Q: The target is a DUF4304 domain-containing protein from Bacteroidota.

Target sequence: MDQKFLKYLYDSFTKLVEKYGFIKSTELNEEGVYSIEYSSDTFVIKLEKYRREFYVALYKTGYPDKGVNLFNLLSYLNQTSSDVPESNYFKEEKDLDECYKKQFNYISDTIYQNFDAINDFFKSGNHELKMVDIRKFMLSKYPELFKRT

Starting minibinder: MKLSSDDLDALRFFLRRLQNRFGSSDSEVTLVLTRASDDSDSFSIVVSIGDTPIDPDDVREVMFDFFGPDQLKRLLEFLRE

Predicted starting complex, target first:
Amino acid sequence: MDQKFLKYLYDSFTKLVEKYGFIKSTELNEEGVYSIEYSSDTFVIKLEKYRREFYVALYKTGYPDKGVNLFNLLSYLNQTSSDVPESNYFKEEKDLDECYKKQFNYISDTIYQNFDAINDFFKSGNHELKMVDIRKFMLSKYPELFKRT
Amino acid sequence: MKLSSDDLDALRFFLRRLQNRFGSSDSEVTLVLTRASDDSDSFSIVVSIGDTPIDPDDVREVMFDFFGPDQLKRLLEFLRE
């Protein structure tokens, strides 16, 4: 594992650790997938690196099988707004170290800037019903991908 | 439009997630994407573990957990081609 890569990751997440009390709870590197989790009392940030892309999912603490992609959650939370953050892997950046730095900073900044909305979503009761509601929202947004033949 | 190598890597990782959740590390995973005619918005996405199709609702659930909006848009554009 490239130690510069880990330093960039840890540095980018310092503000979430210091302000919101996230704790690194899991770190694995197996079969070409690097995985790390930052846990709080309400939700867990799960990062997975496959090749050169970082996938970010959030799940309610205690419910690791019921995750949602960060940017799909934000789309749902801001569904009446045209100004919604989108995923970005910084593929135009040819320096791999800068690509990683940009990805980590973007993910961390996005969660930091939207923390209250994200936290309120996971803190509320009726989590299972809210997850069903997100799936209905996504189906309505991408109907072409899910039509039965 | 053609899928980039990054898009193909994302699909491979997605199929690996389905394999782990609904099968085992030794299971064969098959993805079939069917596009109707150019005049149709109809698509079919079928993922099978061996000969057994995964419930389409389960496939969709994992897709929304896994792919963000940018990747979903690119997949849709590819299917329309």
């Amino acid at each position: 594992m490239d130690q510069k890569f880990l330093k960039y990751l840890y540095d980018s997440f310092t503000k979430l650790v210091e302000k919101y009390g996230f704790i690194k709870s899991t770190e694995l590197n197996e079969e070409g997938v690097y995985s790390i989790e930052y846990s709080s009392d309400t939700f867990v940030i799960k990062l997975e690196k496959y090749r050169r892309e970082f996938y970010v999912a959030l799940y309610k603490t205690g419910y690791p099988d019921k995750g949602v992609n960060l940017f799909n959650l934000l789309s749902y939370l801001n569904q009446t707004s045209s100004d919604v953050p989108e995923s970005n892997y910084f593929k135009e950046e040819k320096d791999l170290d800068e690509c990683y730095k940009k990805q980590f900073n973007y993910i961390s900044d996005t969660i930091y800037q939207n923390f209250d909305a994200i936290n309120d979503f996971f803190k509320s009761g009726n989590h299972e019903l809210k997850m069903v509601d997100i799936r209905k929202f996504m189906l309505s947004k991408y109907p072409e991908l899910f039509k039965r033949t | 439009m053609k899928l980039s190598s990054d898009d193909l890597d994302a699909l491979r990782f997605f199929l690996r997630r389905l394999q782990n959740r609904f099968g085992s590390s030794d299971s064969e995973v098959t993805l079939v994407l069917t596009r109707a005619s150019d005049d149709s918005d109809s698509f079919s996405i079928v993922v099978s573990i061996g000969d057994t199709p995964i419930d389409p609702d389960d496939v969709r659930e994992v897709m929304f957990d896994f792919f963000g909006p940018d990747q979903l848009k690119r997949l849709l554009e590819f299917l329309r081609e």

A: Every structure here is predicted, and each verdict on binding is computed from those structures rather than measured.

Q: Binder Gly68, in a loop, only grazes target Asn69, Asn72 and Ser87. Is the G68Q variant expected to bind less well than the start?

A: No, comparable binding is expected. The glutamine rests against target Phe71 and hydrogen-bonds to Ser87 and Tyr89, but binder Asp7 loses its salt bridge to target Lys91, perhaps offsetting the gain. The start remains the working design.

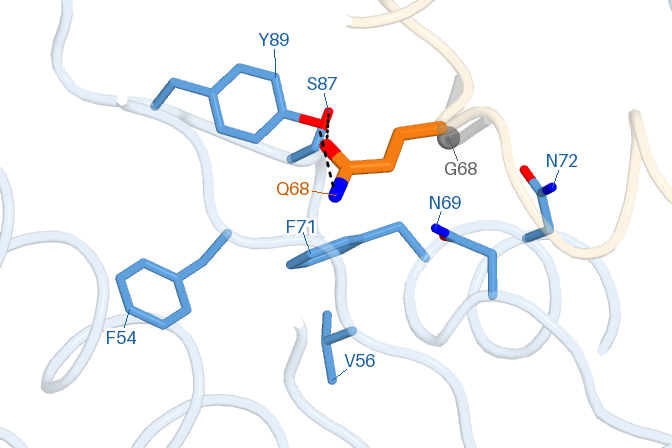
G68Q near target Phe71, Ser87 and Tyr89, with the old side chain gray, the new one orange and target residues blue. The close-ups each come from a single predicted structure, whose polar contacts are dashed; the text goes by what most predictions agree on, which may be fewer bonds.

Q: Binder Asp65, in helix 2, touches target Gly67 and shares a backbone hydrogen bond with Asn69. Is D65A predicted to keep, gain or lose binding?

A: It is predicted to gain, so D65A enters the working design. Alanine retains both contacts and adds target Val68, while binder Arg21 reaches the target's own Asp65. A small, neutral side chain probably fits this loop more easily than a carboxylate, which is costly to shield from water.

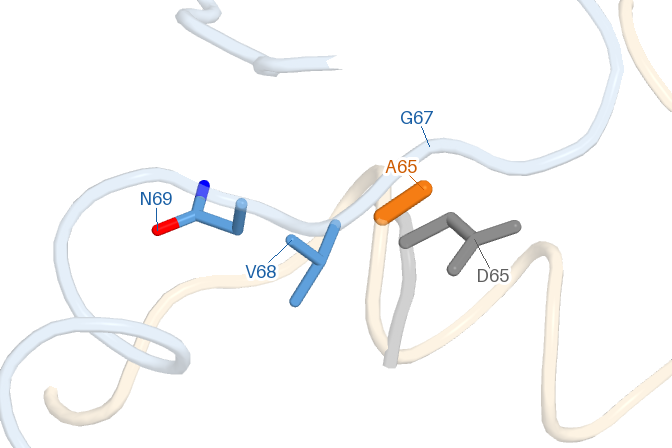
D65A beside target Gly67, Val68 and Asn69.

Q: Binder Arg80, in helix 3, forms a salt bridge with target Glu144. Is the prediction for R80L better, worse or a tie?

A: Far worse. Leucine still touches Glu144 but cannot pair with its charge, which likely explains much of the drop. Binder Phe13 and Ala65 also lose contacts.

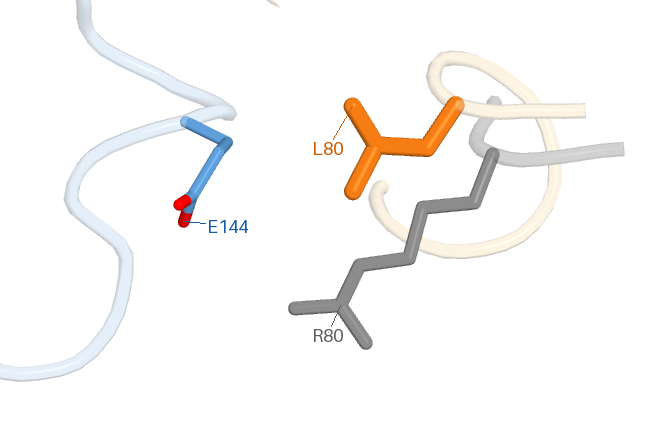
R80L beside target Glu144.

Q: Binder loop residue Phe43 makes backbone hydrogen bonds with target Glu144 and Lys147. F43Y would impair recognition: true?

A: Not true; predicted recognition stays about level. Tyrosine keeps both bonds and leans against Glu144. Backbone bonds presumably care little about an added hydroxyl, and the working design retains phenylalanine.

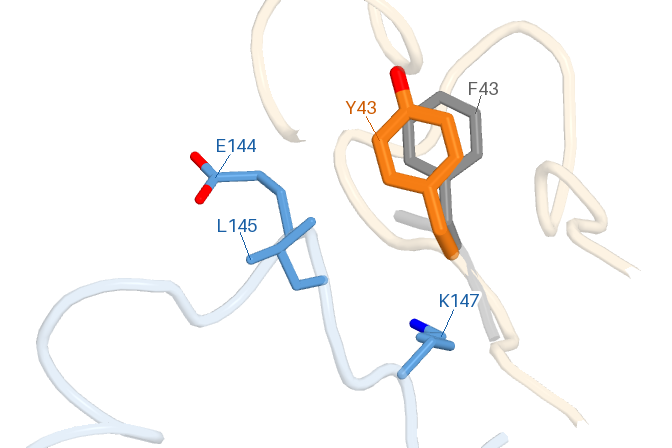
F43Y with target Glu144, Leu145 and Lys147.

Q: Binder Asp9, in helix 1, lies against target Tyr50 and Arg51. Is weaker binding predicted for D9P?

A: Yes, much weaker binding is predicted. The variant cannot be placed reliably on the target, so its contacts are unknown. Proline lacks a backbone amide hydrogen and may disrupt the helix, besides removing a negative charge near Arg51.

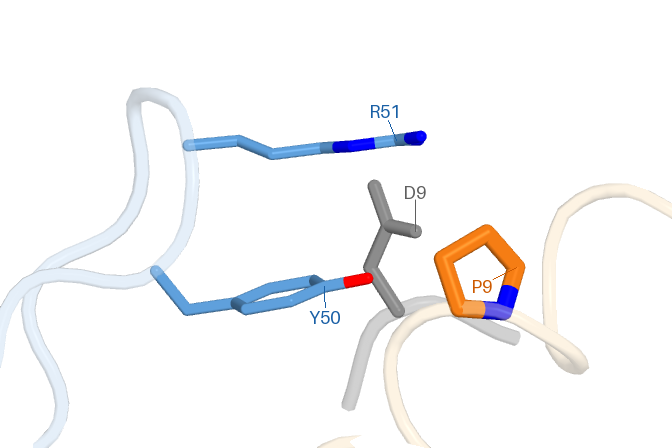
The D9P site with target Tyr50 and Arg51.

Q: Binder Arg16, in helix 1, holds target Glu31 through a salt bridge and a hydrogen bond to its backbone. Should R16Y keep, gain or lose binding?

A: A loss is predicted. Tyrosine still hydrogen-bonds to Glu31, but a neutral hydroxyl seems a poor substitute for a positive charge beside this acid.

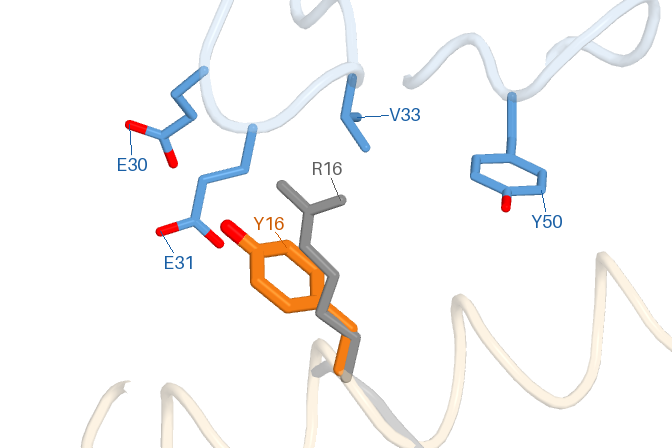
R16Y near target Glu30, Glu31, Val33 and Tyr50.

Q: The backbone of binder loop residue Phe67 hydrogen-bonds to target Asn72. How does F67Y rate: better, worse or a tie?

A: Far worse in the prediction. That bond survives, so the local contacts don't explain it. Binder Asp9 and Phe13 lose some packing, which may mean the hydroxyl indirectly shifts helix 1.

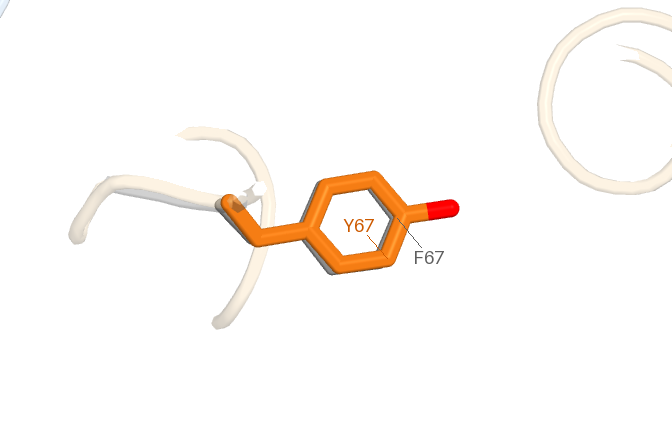
F67Y, with no target residue near enough to be drawn.

Q: Binder Ala65 sits against target Gly67 and Val68, its backbone bonded to Asn69. Is it true that A65K would impair recognition?

A: True, predicted recognition suffers badly. Lysine touches target Ala57 and Gly67 and bonds to the backbone of Pro64, but the Asn69 bond disappears, as does binder Arg21's hold on target Asp65. The long side chain probably pries the backbones apart.

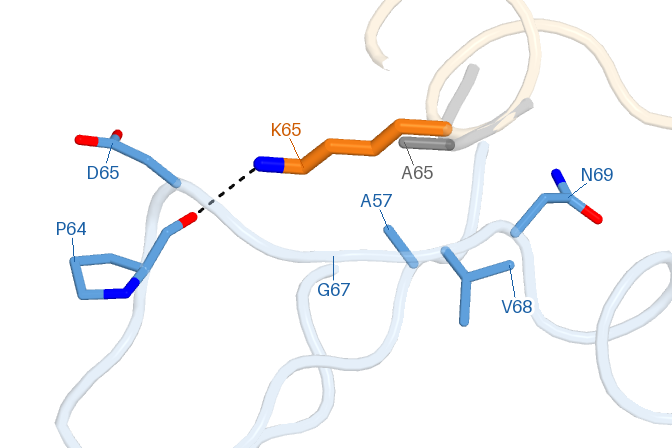
A65K among target Ala57, Pro64, Gly67, Val68 and Asn69.

Q: Binder Phe13, in helix 1, nestles among target Val33, Glu48, Tyr50 and Tyr55. Would F13Y be expected to bind less well than the working design?

A: Yes, weaker binding is expected. Tyrosine keeps those neighbors and adds a hydrogen bond to Glu48, so the contacts offer no clear cause. Perhaps burying the hydroxyl costs more than the bond repays.

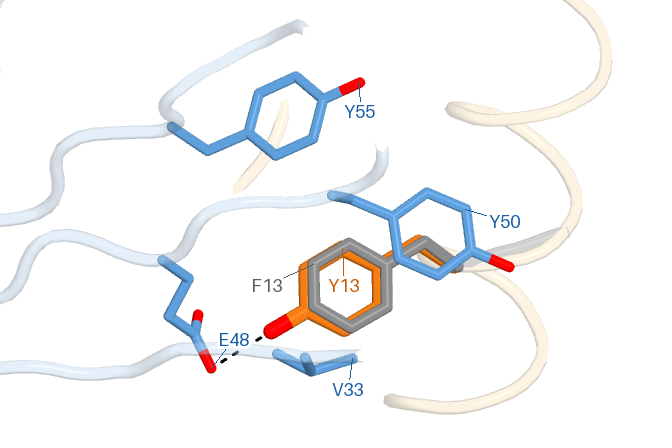
F13Y among target Val33, Glu48, Tyr50 and Tyr55.

Q: F13N puts asparagine into that same patch. Is binding likely to be kept, gained or lost?

A: Lost, by the prediction. Asparagine reaches only target Tyr50. Taken with F13Y, this suggests that these target strands prefer a large side chain without a polar tip.

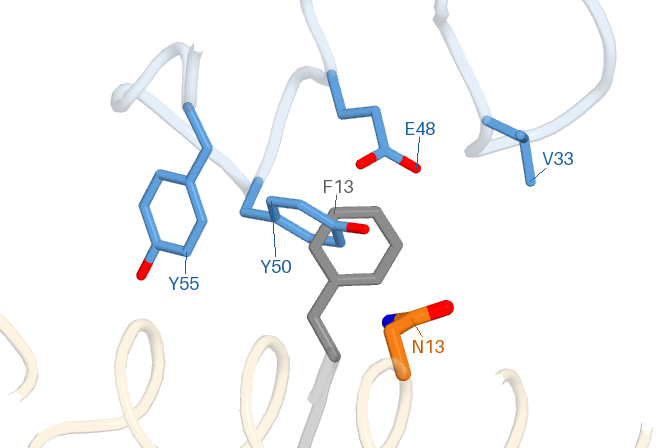
F13N with target Val33, Glu48, Tyr50 and Tyr55.

Q: Binder Pro69, at the start of helix 3, contacts target Phe71. Better, worse or a tie for P69F?

A: Worse, as modelled. The ring leaves Phe71 for a broader patch including target Phe137, Met138 and Tyr142, while binder Ala65 loses its backbone bond to target Asn69. The added bulk may unseat the neighboring segment.

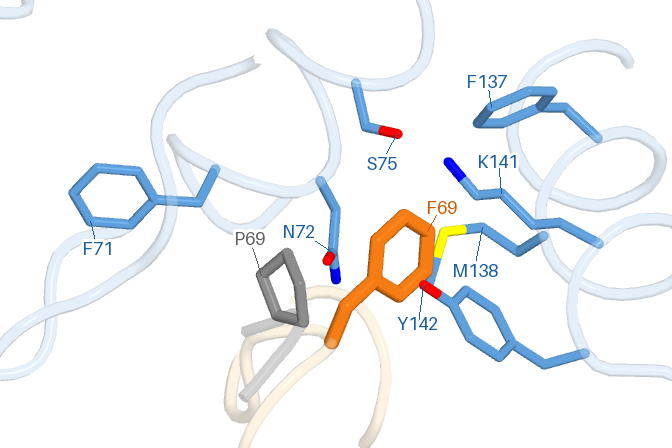
P69F near target Phe71, Asn72, Phe137, Met138 and Tyr142.

Q: Binder Phe64, in helix 2, presses against target Arg135, Met138 and Phe146, with its backbone bonded to Asn69 and Asn72. F64I would impair recognition: true?

A: Not true; predicted recognition improves, and F64I joins D65A in the working design. Isoleucine preserves those contacts and adds target Val68, while binder Met63 meets target Leu145. The compact, branched side chain may fit this largely hydrophobic site more snugly.

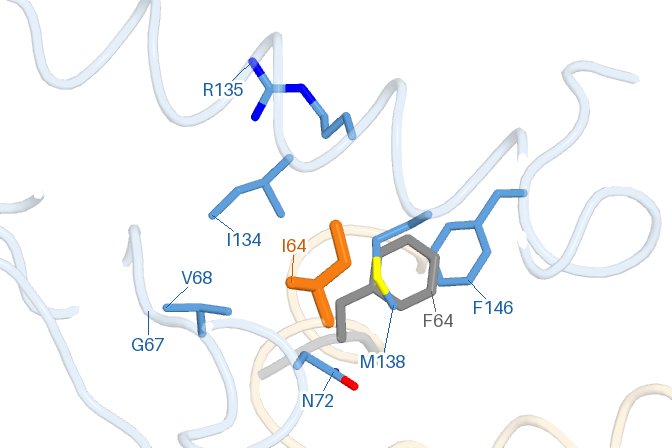
F64I among target Val68, Arg135, Met138 and Phe146.

Q: Binder Arg12, in helix 1, has no consistent contact with the target. Is weaker binding predicted for R12E?

A: No, better binding is predicted, and the edit is carried forward. Glutamate forms a salt bridge with target Arg51 and both touches and hydrogen-bonds to Tyr50. Reversing the charge likely turns an unfavorable neighbor of Arg51 into a partner.

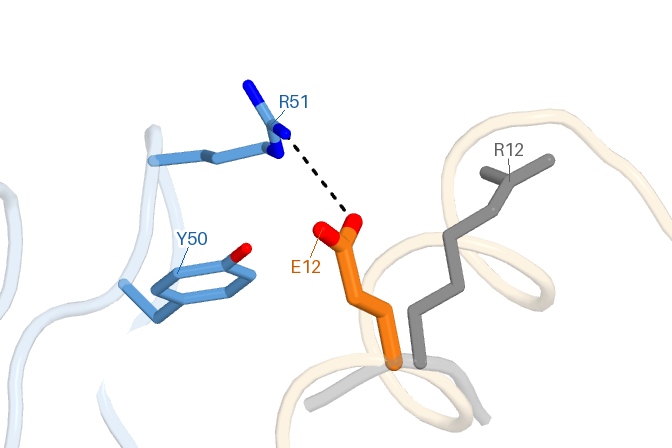
R12E beside target Tyr50 and Arg51.

Q: Binder Ala65 now touches target Gly67 and retains its backbone bond to Asn69. Is A65L expected to keep, gain or lose binding?

A: A large loss is expected. Leucine contacts target Ala57, Gly67 and Val68 but, like lysine, gives up the Asn69 bond. Since charged and hydrophobic replacements both do this, size is the likely problem.

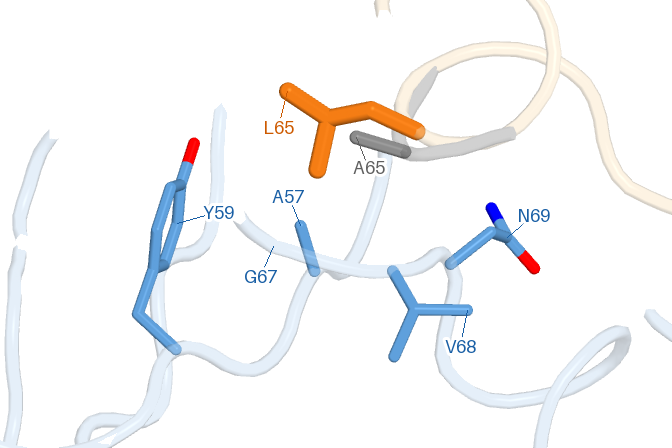
A65L among target Ala57, Gly67, Val68 and Asn69.

Q: Binder Leu76, in helix 3, lies against target Tyr142, Glu144 and Leu145. Which describes L76F: better, worse or a tie?

A: Worse, in the prediction. Phenylalanine adds target Pro143, but binder Ala36 and Ser44 lose touch with target Glu144. The ring may crowd this loop, though the contacts leave the cause uncertain.

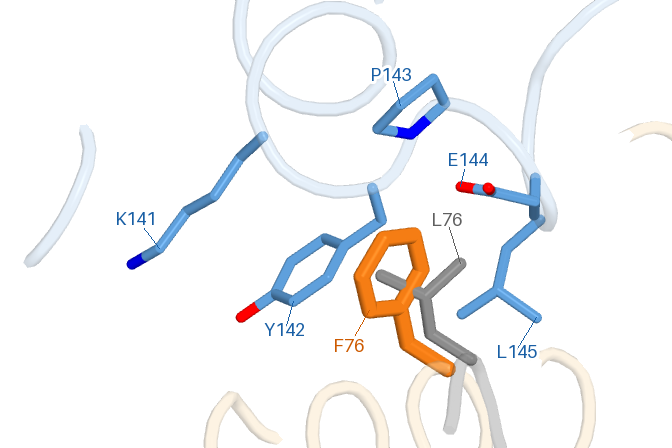
L76F beside target Tyr142, Pro143, Glu144 and Leu145.

Q: Binder Glu61, in helix 2, rests against target Arg135 in a salt bridge. Is it true that E61K would impair recognition?

A: True, and the predicted damage is severe. No dependable arrangement of the complex emerges. Lysine presumably replaces attraction to Arg135 with repulsion.

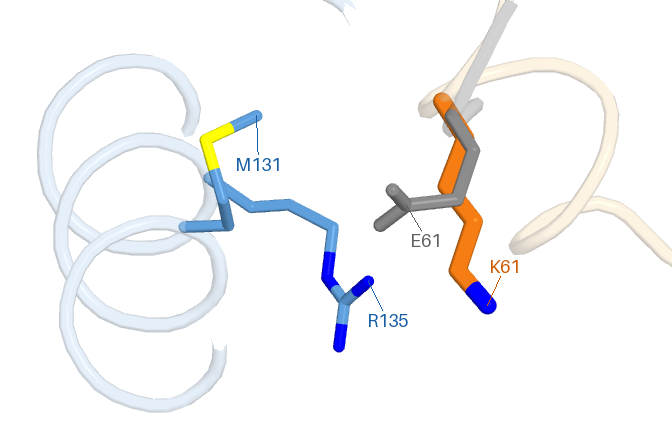
The E61K site with target Met131 and Arg135.

Q: Binder Gln19, in helix 1, makes no lasting target contact. Would Q19R be expected to bind less well than the working design?

A: No, similar binding is expected, and glutamine stays. Arginine finds no steady partner either, which probably explains the tie. Binder Ala36 and Ser44 lose target Glu144 here too, so those losses alone are unlikely to explain L76F.

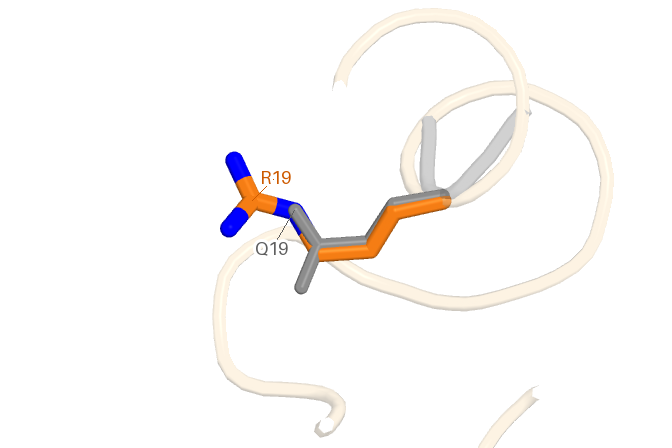
Q19R, with no target residue close enough to show.

Q: Binder Arg60, in helix 2, touches target Phe146 and sits near the similarly charged Arg148. Should R60N keep, gain or lose binding?

A: It is predicted to keep it, leaving the working design unchanged. Asparagine still touches Phe146, bonds to its backbone and removes the like-charge pairing. The contacts don't explain why this brings no clear gain.

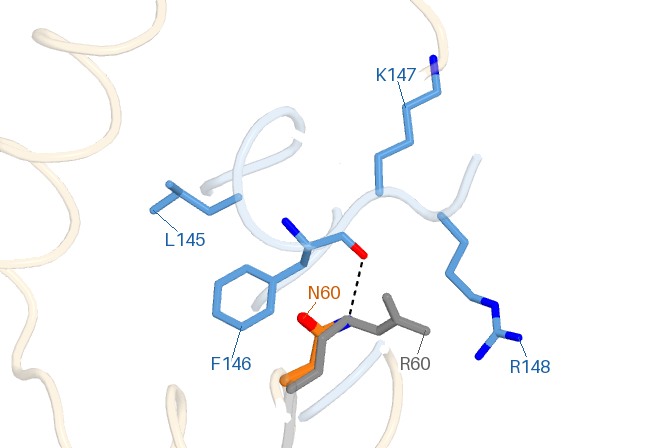
R60N near target Leu145, Phe146, Lys147 and Arg148.

Q: Which design comes out best overall?

A: The D65A/F64I/R12E variant, which is predicted to bind far better than the start and has a confidently modelled interface.

Its sequence: MKLSSDDLDALEFFLRRLQNRFGSSDSEVTLVLTRASDDSDSFSIVVSIGDTPIDPDDVREVMIAFFGPDQLKRLLEFLRE

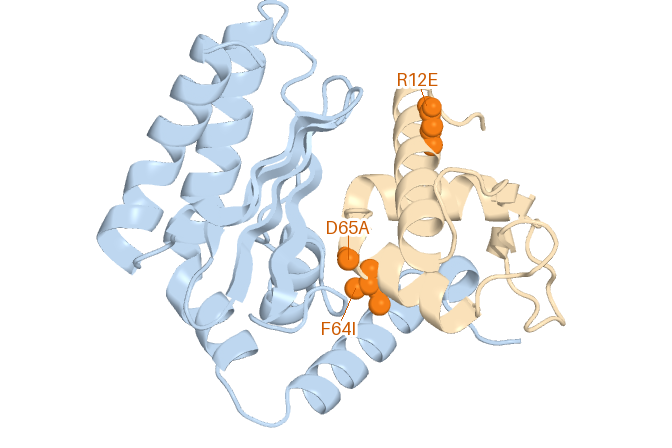
The whole complex, with the target pale blue, the binder pale orange and the D65A/F64I/R12E side chains as orange spheres.

Q: What does this target want from a binder?

A: The predictions favor nonpolar side chains of closely matched size: binder Phe13 on the strands around target Tyr50 and Tyr55, binder Ile64 against target Val68, Met138 and Phe146, and a small binder Ala65 that lets the backbone bond to target Asn69.

Around these, they favor complementary charges. Acidic binder Glu12 and Glu61 face target Arg51 and Arg135, respectively, while basic binder Arg16 and Arg80 face target Glu31 and Glu144.

They disfavor removing or reversing those charges, proline at binder position 9, polar groups at 13, an added hydroxyl at 67, and extra bulk at 65, 69 or 76. Added contacts alone do not assure better predicted binding, especially when they come at the expense of the backbone bond to target Asn69.